# Side-chain substitutions in an antibody Fv directed at a bacterial DUF5615 protein

The starting design was an antibody Fv that sat against the helices and loops of a bacterial DUF5615 domain-containing protein, meeting it with both variable domains. All structures and binding effects described here were predicted by computation, and experiments might show otherwise.

Target sequence: MLLDEDSQAKYLVNLLQAAGHDVVTVNLVGLMNRPDSVVLDYARQDQRVLLTRNCDDFHELHQTNPIHSGILAVYQNSDVAKNMSYQLIVKAIANLEAAEYKLNNQFVILNQWNY

Starting design: VH: EVQLQQSGPELVQPGASVKISCKTSGYDFDKNAIHWVKQSHGKSLEWIGGIDNSTEVTSYKQSFKDKATLTVDKSSSTAYMELNSLTSEDSAVYYCATGSFKYWGQGTLVTVSA VL: DILLTQSPAILSVSPGERVSFSCRASQSISNFLHWFQQRINGSPRLLIEYASTLGSGIPSRFSGSGSGTDFTLTINSVESEDIADYYCQQFRRLPFTFGSGTKLEIK

Structure prediction before any mutation:
């Protein structure tokens, strides 16, 4: 799983790793301050699912070229109290896995999987 | 001005441990990573591992997983690499570098006496 | 792991000559390749990022080309200060790897 700059939090990473995910960050691979298209291309070639809060930009990239290993988008609310917690993000991913949802070539709104 | 200042040279005995520091300044440490690179005398560069300074996510080359431990101290903008169970094969210059490899420390010579 | 093969091991040229350094990857790395210069007793210096983008403060006589598996660093007119070792490095996939280097000597 590749986390973009907007999704990089120590607590989120710890929760993802505890759930058994292999986590790589854009800081670790030197892609900070690069265009989102470069970040998505890196994820494509490394066959990694991309977790992002930069939903509109990656949605546009997905519509232009939908071939990738999956994009998990976390939409933010103007009311911060309604934003997904880090634990709910991990739970939504677990719900996708339990449903055996195929992430290939999909732009998935994680907020809809928080049940 | 971006600077990476490494700790001074180390002369150590086999079986010892050493902890090399890499103190940074001039950029946002929390939005970057530190990579560590080994260079034995007269030889090529070898990537040891890296650490995301914000999340502390690490990755290691397989041959260094039991040799090196990477940590950071965000409050002092300093990265550390600890090398354990040293042998003569660990004698080298060790570099730290930023996540894009644009900025490098001056290197730290580690000499493991026979 | 992605192997980077640099050739030749040593280049010996006269000042003002054009010289090219070769780096070949064992699998496609797209343009996720850096070139470094290392002078004697110095730290590596980033010359070219992303295969072809000139690094900050690097003289324009340096250039990079290639994509996929075959990459070239070029100095269009070698100067005496260019005596150094030159390394390619891939960052497409962890673990990151370096080539074995090419030493540039001036006749």

Binder residues are marked VH or VL and numbered sequentially along each chain; residues without a chain label belong to the target.

In CDR-H2, VH Asp52 hydrogen-bonded to Thr25 and Asn27, VH Thr55 lay against Gln8, Ala9, Lys10 and Val13, VH Glu56 formed a salt bridge with Lys10, and VH Val57 touched Val13 and Thr25. In CDR-H1, VH Asn32 met Met32 and VH His35 bonded to the backbone of Leu28. CDR-L3 made polar contacts with the helix bearing Tyr42, Gln45 and Asp46, and nonpolar ones with Val24 and Val29. VL Phe32 rested on Tyr42, and VL Tyr50 on Arg34. Each round modified the best design so far, termed the baseline, and was compared with it.

1. There was reason to expect that VH Glu56 to Arg, together with VH Ser100 to Thr, made binding neither stronger nor weaker. The arginine replaced the salt bridge to Lys10 with a close approach of like charges, while the threonine, in CDR-H3, settled against Gly30 and Met32 where serine had only grazed Gly30. A loss may have offset a gain, or neither may have mattered much. The starting design remained the baseline.

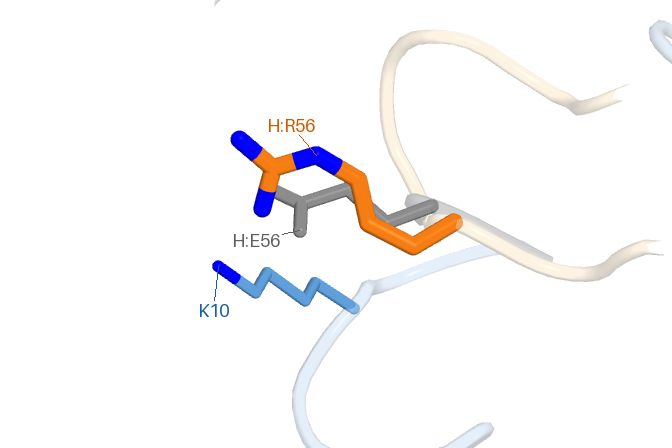
VH Glu56 to Arg beside Lys10, with the old side chain in gray, the new one in orange and the target residue in blue. These views use one predicted model apiece and draw its polar contacts as dashes; only those that persist from model to model count as bonds in the text.

2. The next substitutions, VH Asn32 to Thr and VL Phe32 to Ser, were predicted to hurt binding. The threonine exchanged contact with Met32 for a backbone hydrogen bond to Asn27. The serine made no lasting contact where phenylalanine had lain against Tyr42, and VL Phe91 lost its backbone bond to that tyrosine. Removing the aromatic ring was a plausible cause, although its effect was not isolated. Neither substitution was kept.

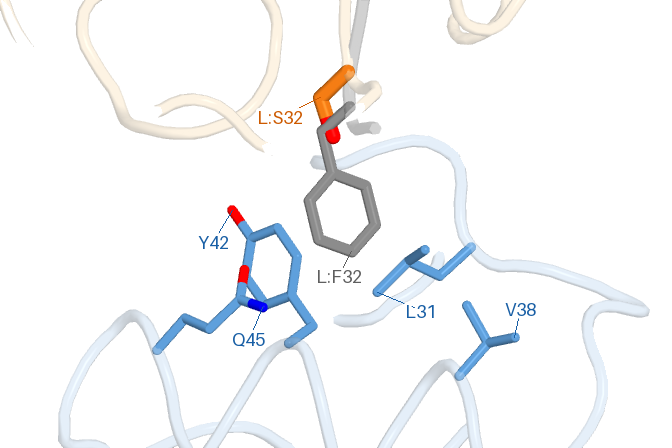
VL Phe32 to Ser, shown with Leu31, Val38, Tyr42 and Gln45.

3. The variant carrying VH Thr55 to Ser and VH Val57 to Leu looked, in prediction, like a far better binder than the baseline. The serine kept Lys10 and Val13 but withdrew from Gln8 and Ala9. The leucine kept Val13, left Thr25 and reached Val23, Val24 and Leu28. Its longer side chain probably covered this hydrophobic patch more fully, though the smaller serine may also have contributed. VL Arg92 lost its bond to the Gln45 side chain, and VL Leu94 its contact with Val24. Both substitutions entered the baseline.

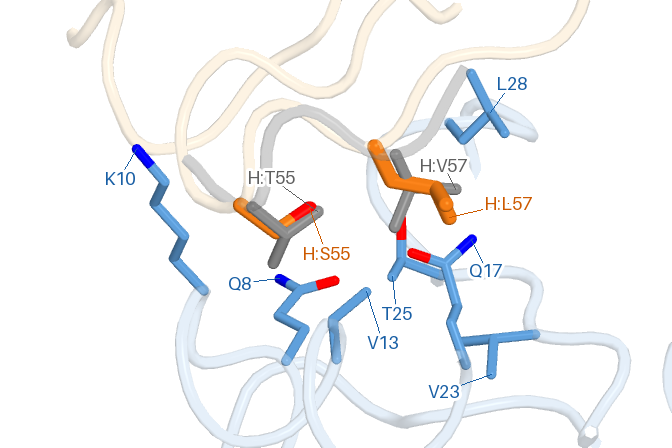
VH Val57 to Leu and VH Thr55 to Ser, shown with Gln8, Lys10, Val13, Gln17, Val23, Thr25 and Leu28.

4. Given VH Gly50 to Thr, predicted binding dropped sharply. Glycine had scarcely reached Leu28, whereas threonine pressed against it, and VH His35 lost both its packing and its hydrogen bond to that residue. New contacts elsewhere, including a bond from VL Tyr50 to Arg34, evidently did not compensate. A side chain here seemed to disturb the seating of Leu28, and the glycine was retained.

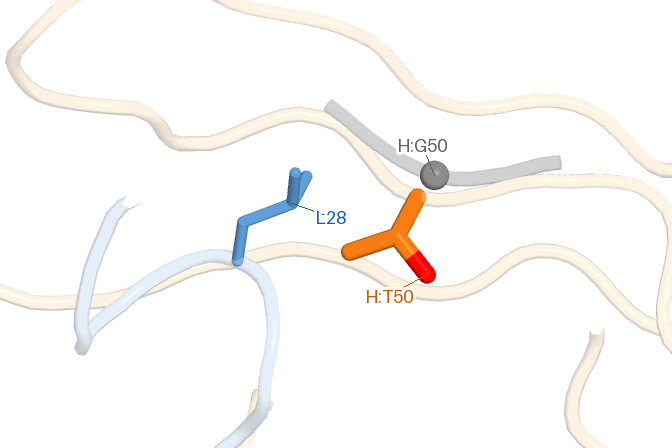
VH Gly50 to Thr, shown with Leu28.

5. Introduced together, VH Asp52 to Pro and VL Tyr50 to Glu gave a computed affinity that was severely compromised. Proline touched Leu28 but could not reproduce the aspartate's hydrogen bonds to Thr25 and Asn27, and VH Leu57 slipped off Val24 and Leu28. The glutamate formed a salt bridge with Arg34 in place of the tyrosine's packing against Leu31 and Arg34. Either exchange could have been costly, and both were discarded.

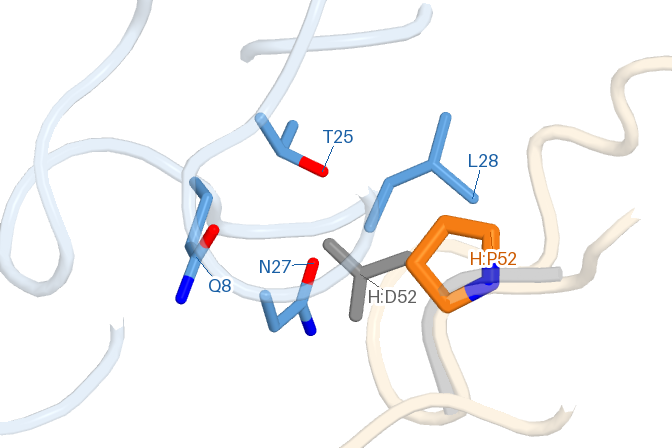
VH Asp52 to Pro, shown with Gln8, Thr25, Asn27 and Leu28.

6. VH Asn32 to Val was expected to make binding much weaker. In the baseline the asparagine only brushed Asn27 and Met32; the valine brushed Asn27 alone, while VH Ala33 gained contact with Leu28. These small differences did not explain so large an effect. The asparagine stayed.

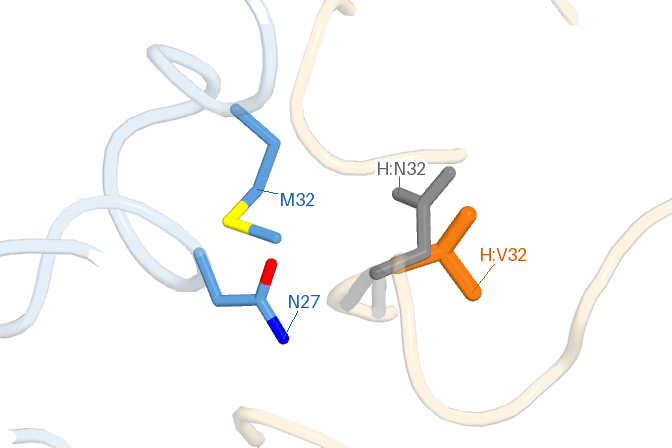
VH Asn32 to Val, shown with Asn27 and Met32.

7. As for VH Ser100 to Glu, it did not appreciably change predicted binding. The longer side chain lay along Gly30 and Met32 and hydrogen-bonded to Asn33, where serine had hardly met the loop. The cost of drawing a charged group out of water may have cancelled the added contact. The baseline was unchanged.

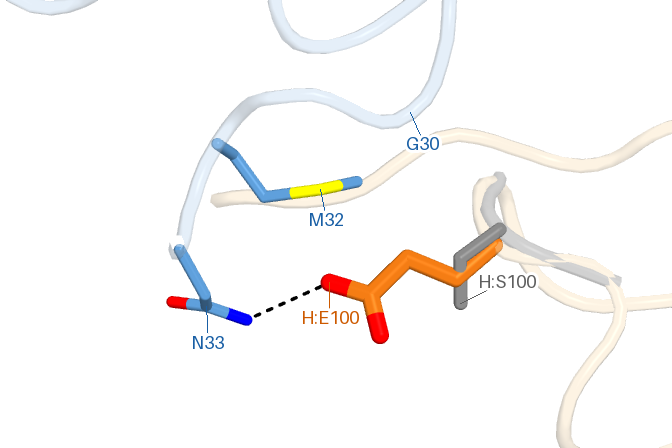
VH Ser100 to Glu, shown with Gly30, Met32 and Asn33.

8. The VL Arg92 to Ile variant was modelled as a better binder than the baseline. This CDR-L3 position kept its backbone hydrogen bond to Tyr42 and its packing against Gln45, gave up a bond to the Gln45 backbone, and gained packing against Tyr42. Nearby, VL Ser28 acquired a backbone bond to Gln45 as VL Phe32 lost touch with that residue. A compact nonpolar side chain apparently suited the tyrosine's surroundings better than a flexible, charged one. The substitution was carried forward.

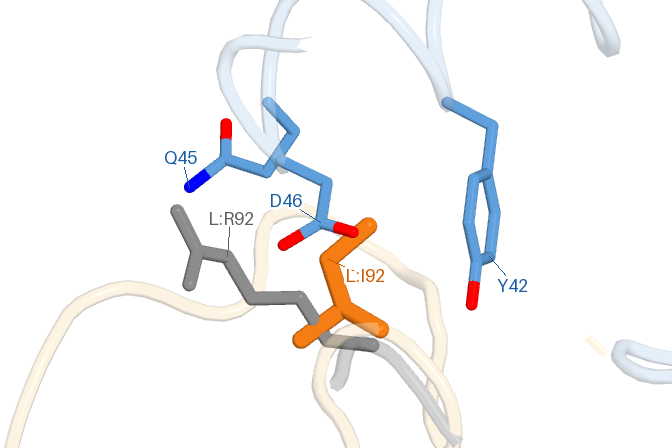
VL Arg92 to Ile, shown with Tyr42, Gln45 and Asp46.

9. With VH Ile51 to Leu, computed binding stayed level. Both isomers made only glancing contact with Leu28, which suggested that this CDR-H2 side chain contributed little directly. VH Ser55 lost its contact with Lys10 at no evident cost. The baseline kept isoleucine.

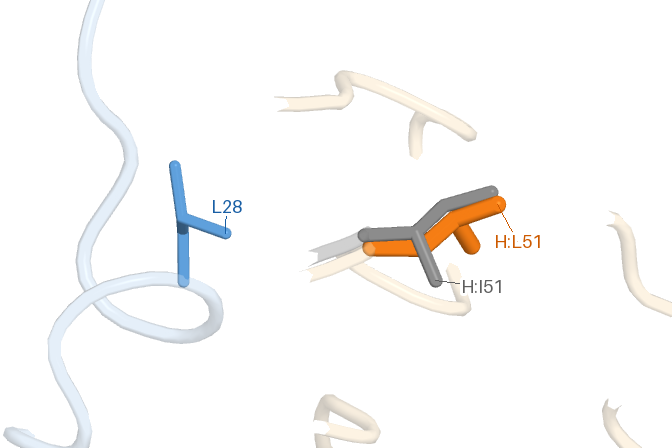
VH Ile51 to Leu, shown with Leu28.

10. Placed in the binder, VH His35 to Tyr gave a reduced predicted affinity. Tyrosine preserved the histidine's interactions with Leu28 and added a hydrogen bond to the Gly30 backbone. Across the interface, however, VL Ser28 lost its bond to Gln45, VL Phe32 its packing against Asp41, and VL Phe91 its packing against Tyr42. The larger ring may have nudged the target away from VL, and it was not adopted.

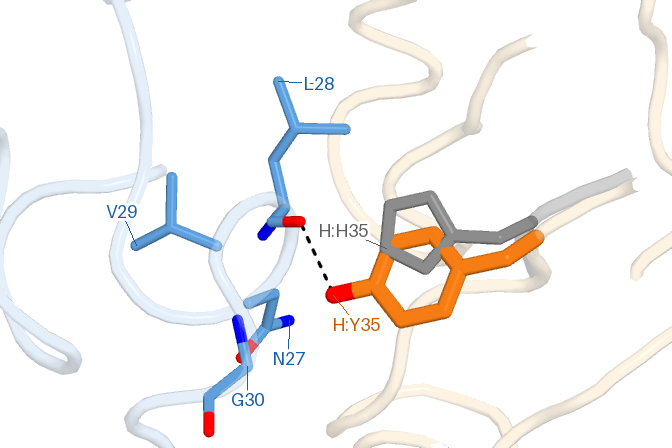
VH His35 to Tyr, shown with Asn27, Leu28, Val29 and Gly30.

11. There were grounds to expect that VH Ser100 to Ile weakened binding. Isoleucine rested on Gly30, where serine had lightly touched Gly30 and Met32, but the VL Ser28 bond to Gln45 and the VL Phe91 packing against Tyr42 disappeared. Since glutamate had been tolerated here, as had threonine within a pair, nonpolar bulk seemed a likelier difficulty than size alone. Serine was retained.

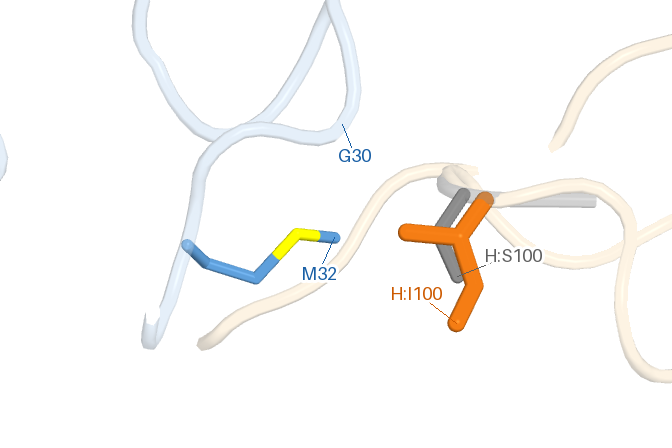
VH Ser100 to Ile, shown with Gly30 and Met32.

12. The next round concerned VH Ser55 to Phe, which hurt modelled binding. The ring kept Val13, left Lys10 and spread over Gln8, Ala9 and Thr25, while VH Leu57 lost Leu28. Together with round 3, this suggested that a small residue here allowed the nearby leucine to sit well. The baseline stood.

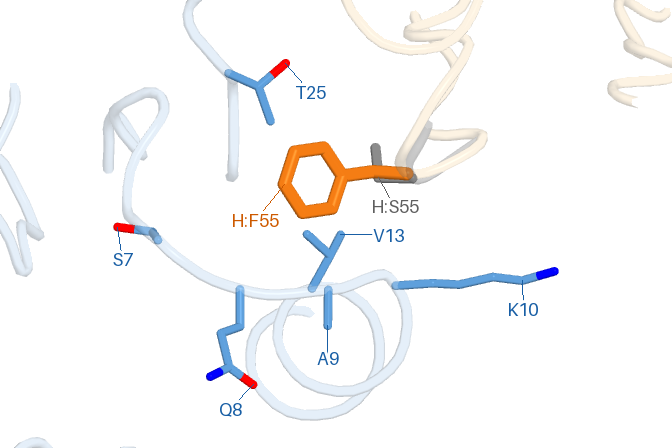
VH Ser55 to Phe, shown with Ser7, Gln8, Ala9, Lys10, Val13 and Thr25.

13. The variant combining VH Asp52 to Thr with VL Arg93 to Asn was predicted to be a far worse binder than the baseline. Threonine still bonded to Thr25 but merely lay against Asn27. Asparagine replaced the arginine's salt bridge to Asp46 with a hydrogen bond and lost its bond to the Gln45 backbone. VH Leu57 again parted from Leu28. Each substitution removed a charge and altered polar contacts, so the loss could not be apportioned. Neither was kept.

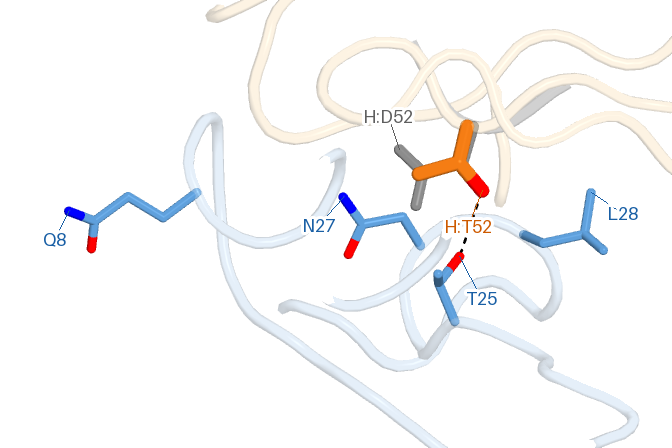
VH Asp52 to Thr, shown with Gln8, Thr25, Asn27 and Leu28.

14. Given VH Ser55 to Trp and VL Phe96 to Ser, expected binding fell steeply. The original residues had touched Lys10 and Val13, and Val29, respectively, but the variant could not be placed reliably on the target, so its contacts were unknown. Crowding by tryptophan and the loss of cover for Val29 were both possible causes. The pair was discarded.

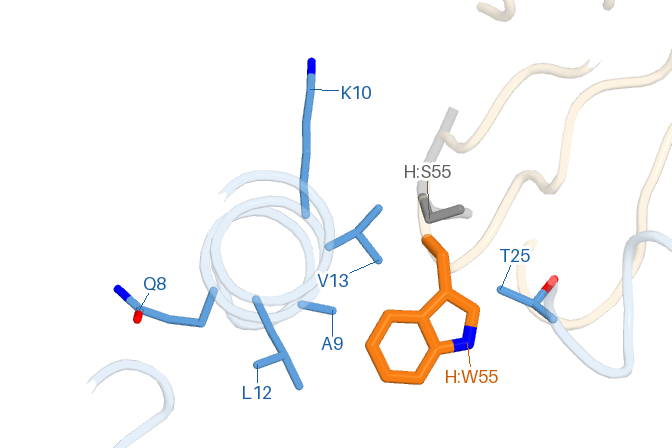
VH Ser55 to Trp, shown with Gln8, Ala9, Lys10, Leu12, Val13 and Thr25.

15. Introduced jointly, VH Asp52 to Ala and VL Ser28 to Asp gave a lower computed affinity. Alanine touched Leu28 and forfeited the bonds to Thr25 and Asn27, whereas the new CDR-L1 aspartate preserved the backbone bond to Gln45. This pointed toward the loss of VH Asp52, although that residue was never replaced alone. The baseline was retained.

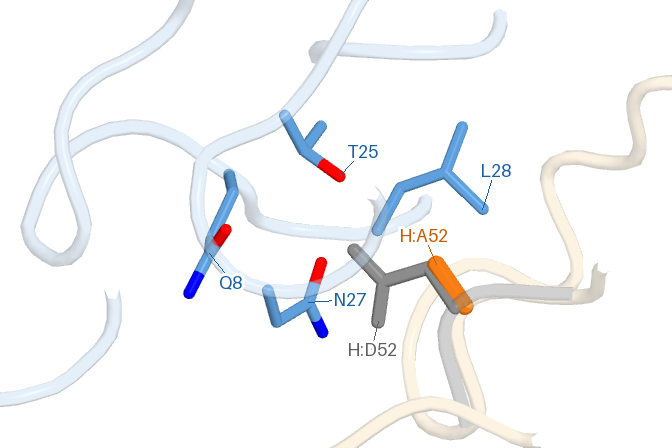
VH Asp52 to Ala, shown with Gln8, Thr25, Asn27 and Leu28.

16. VH Ser59 to Ala was expected to leave binding neither stronger nor weaker. Either residue only skimmed Leu28, so the hydroxyl appeared dispensable. The substitution was not carried forward.

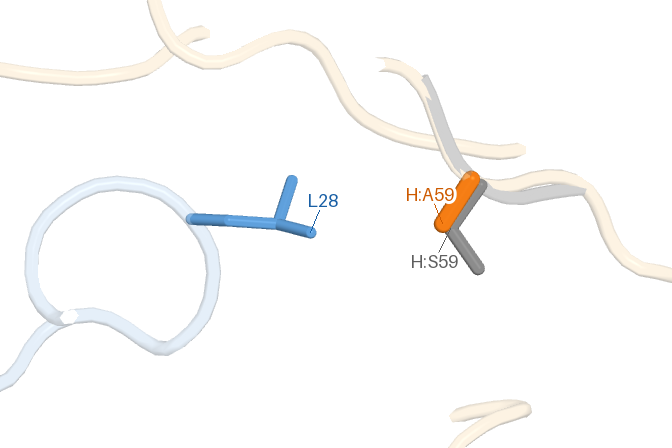
VH Ser59 to Ala, shown with Leu28.

17. In the case of VH Gly50 to Pro with VL Phe96 to Tyr, predicted binding suffered greatly. Glycine had lain just within reach of Leu28 and phenylalanine against Val29, but no dependable arrangement emerged for the variant. Proline may have distorted the start of CDR-H2, or the added hydroxyl may have been ill suited to a nonpolar contact. Neither was adopted.

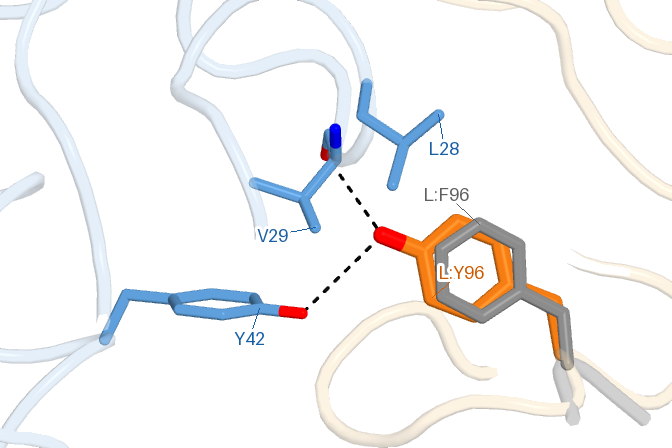
VL Phe96 to Tyr, shown with Leu28, Val29 and Tyr42.

The best design overall was that of round 8, carrying VH Thr55 to Ser, VH Val57 to Leu and VL Arg92 to Ile. It was predicted to bind far better than the starting design, and its interface was modelled with confidence.

Final design: VH: EVQLQQSGPELVQPGASVKISCKTSGYDFDKNAIHWVKQSHGKSLEWIGGIDNSSELTSYKQSFKDKATLTVDKSSSTAYMELNSLTSEDSAVYYCATGSFKYWGQGTLVTVSA VL: DILLTQSPAILSVSPGERVSFSCRASQSISNFLHWFQQRINGSPRLLIEYASTLGSGIPSRFSGSGSGTDFTLTINSVESEDIADYYCQQFIRLPFTFGSGTKLEIK

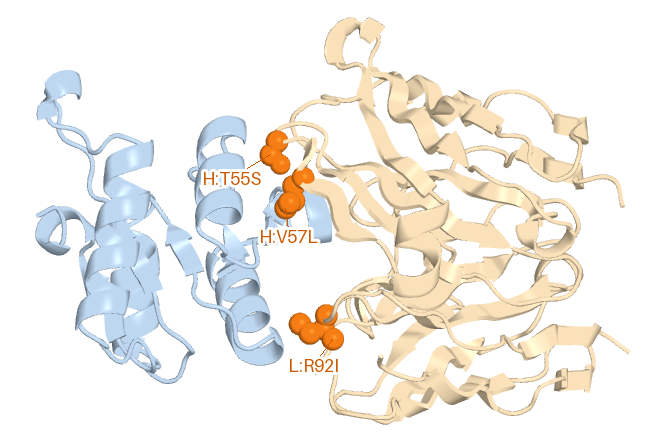
The whole final complex, with the target in pale blue, the binder in pale orange and the side chains that differ from the start as orange spheres.

Taken together, the predictions favored aliphatic side chains at two sites: leucine at VH 57, accompanied by a small serine at VH 55, to cover Val13, Val23, Val24 and Leu28, and isoleucine at VL 92 against Tyr42 and Gln45. Near the target segment from Asn27 to Met32, they favored keeping VH Gly50, VH His35 and VH Asn32. On the less direct evidence of paired substitutions, they also favored aspartate at VH 52 for Thr25 and Asn27, arginine at VL 93 for Asp46, and the original aromatic residues at VL 32, VL 50 and VL 96 for Tyr42, Arg34 and Val29. Conservative substitutions at VH 51 and VH 59 made little difference. The predictions disfavored added bulk at VH 35, VH 50 and VH 55, and branched nonpolar residues at VH 32 and VH 100. New local contacts often failed to help when existing packing against Leu28 or Tyr42 was lost.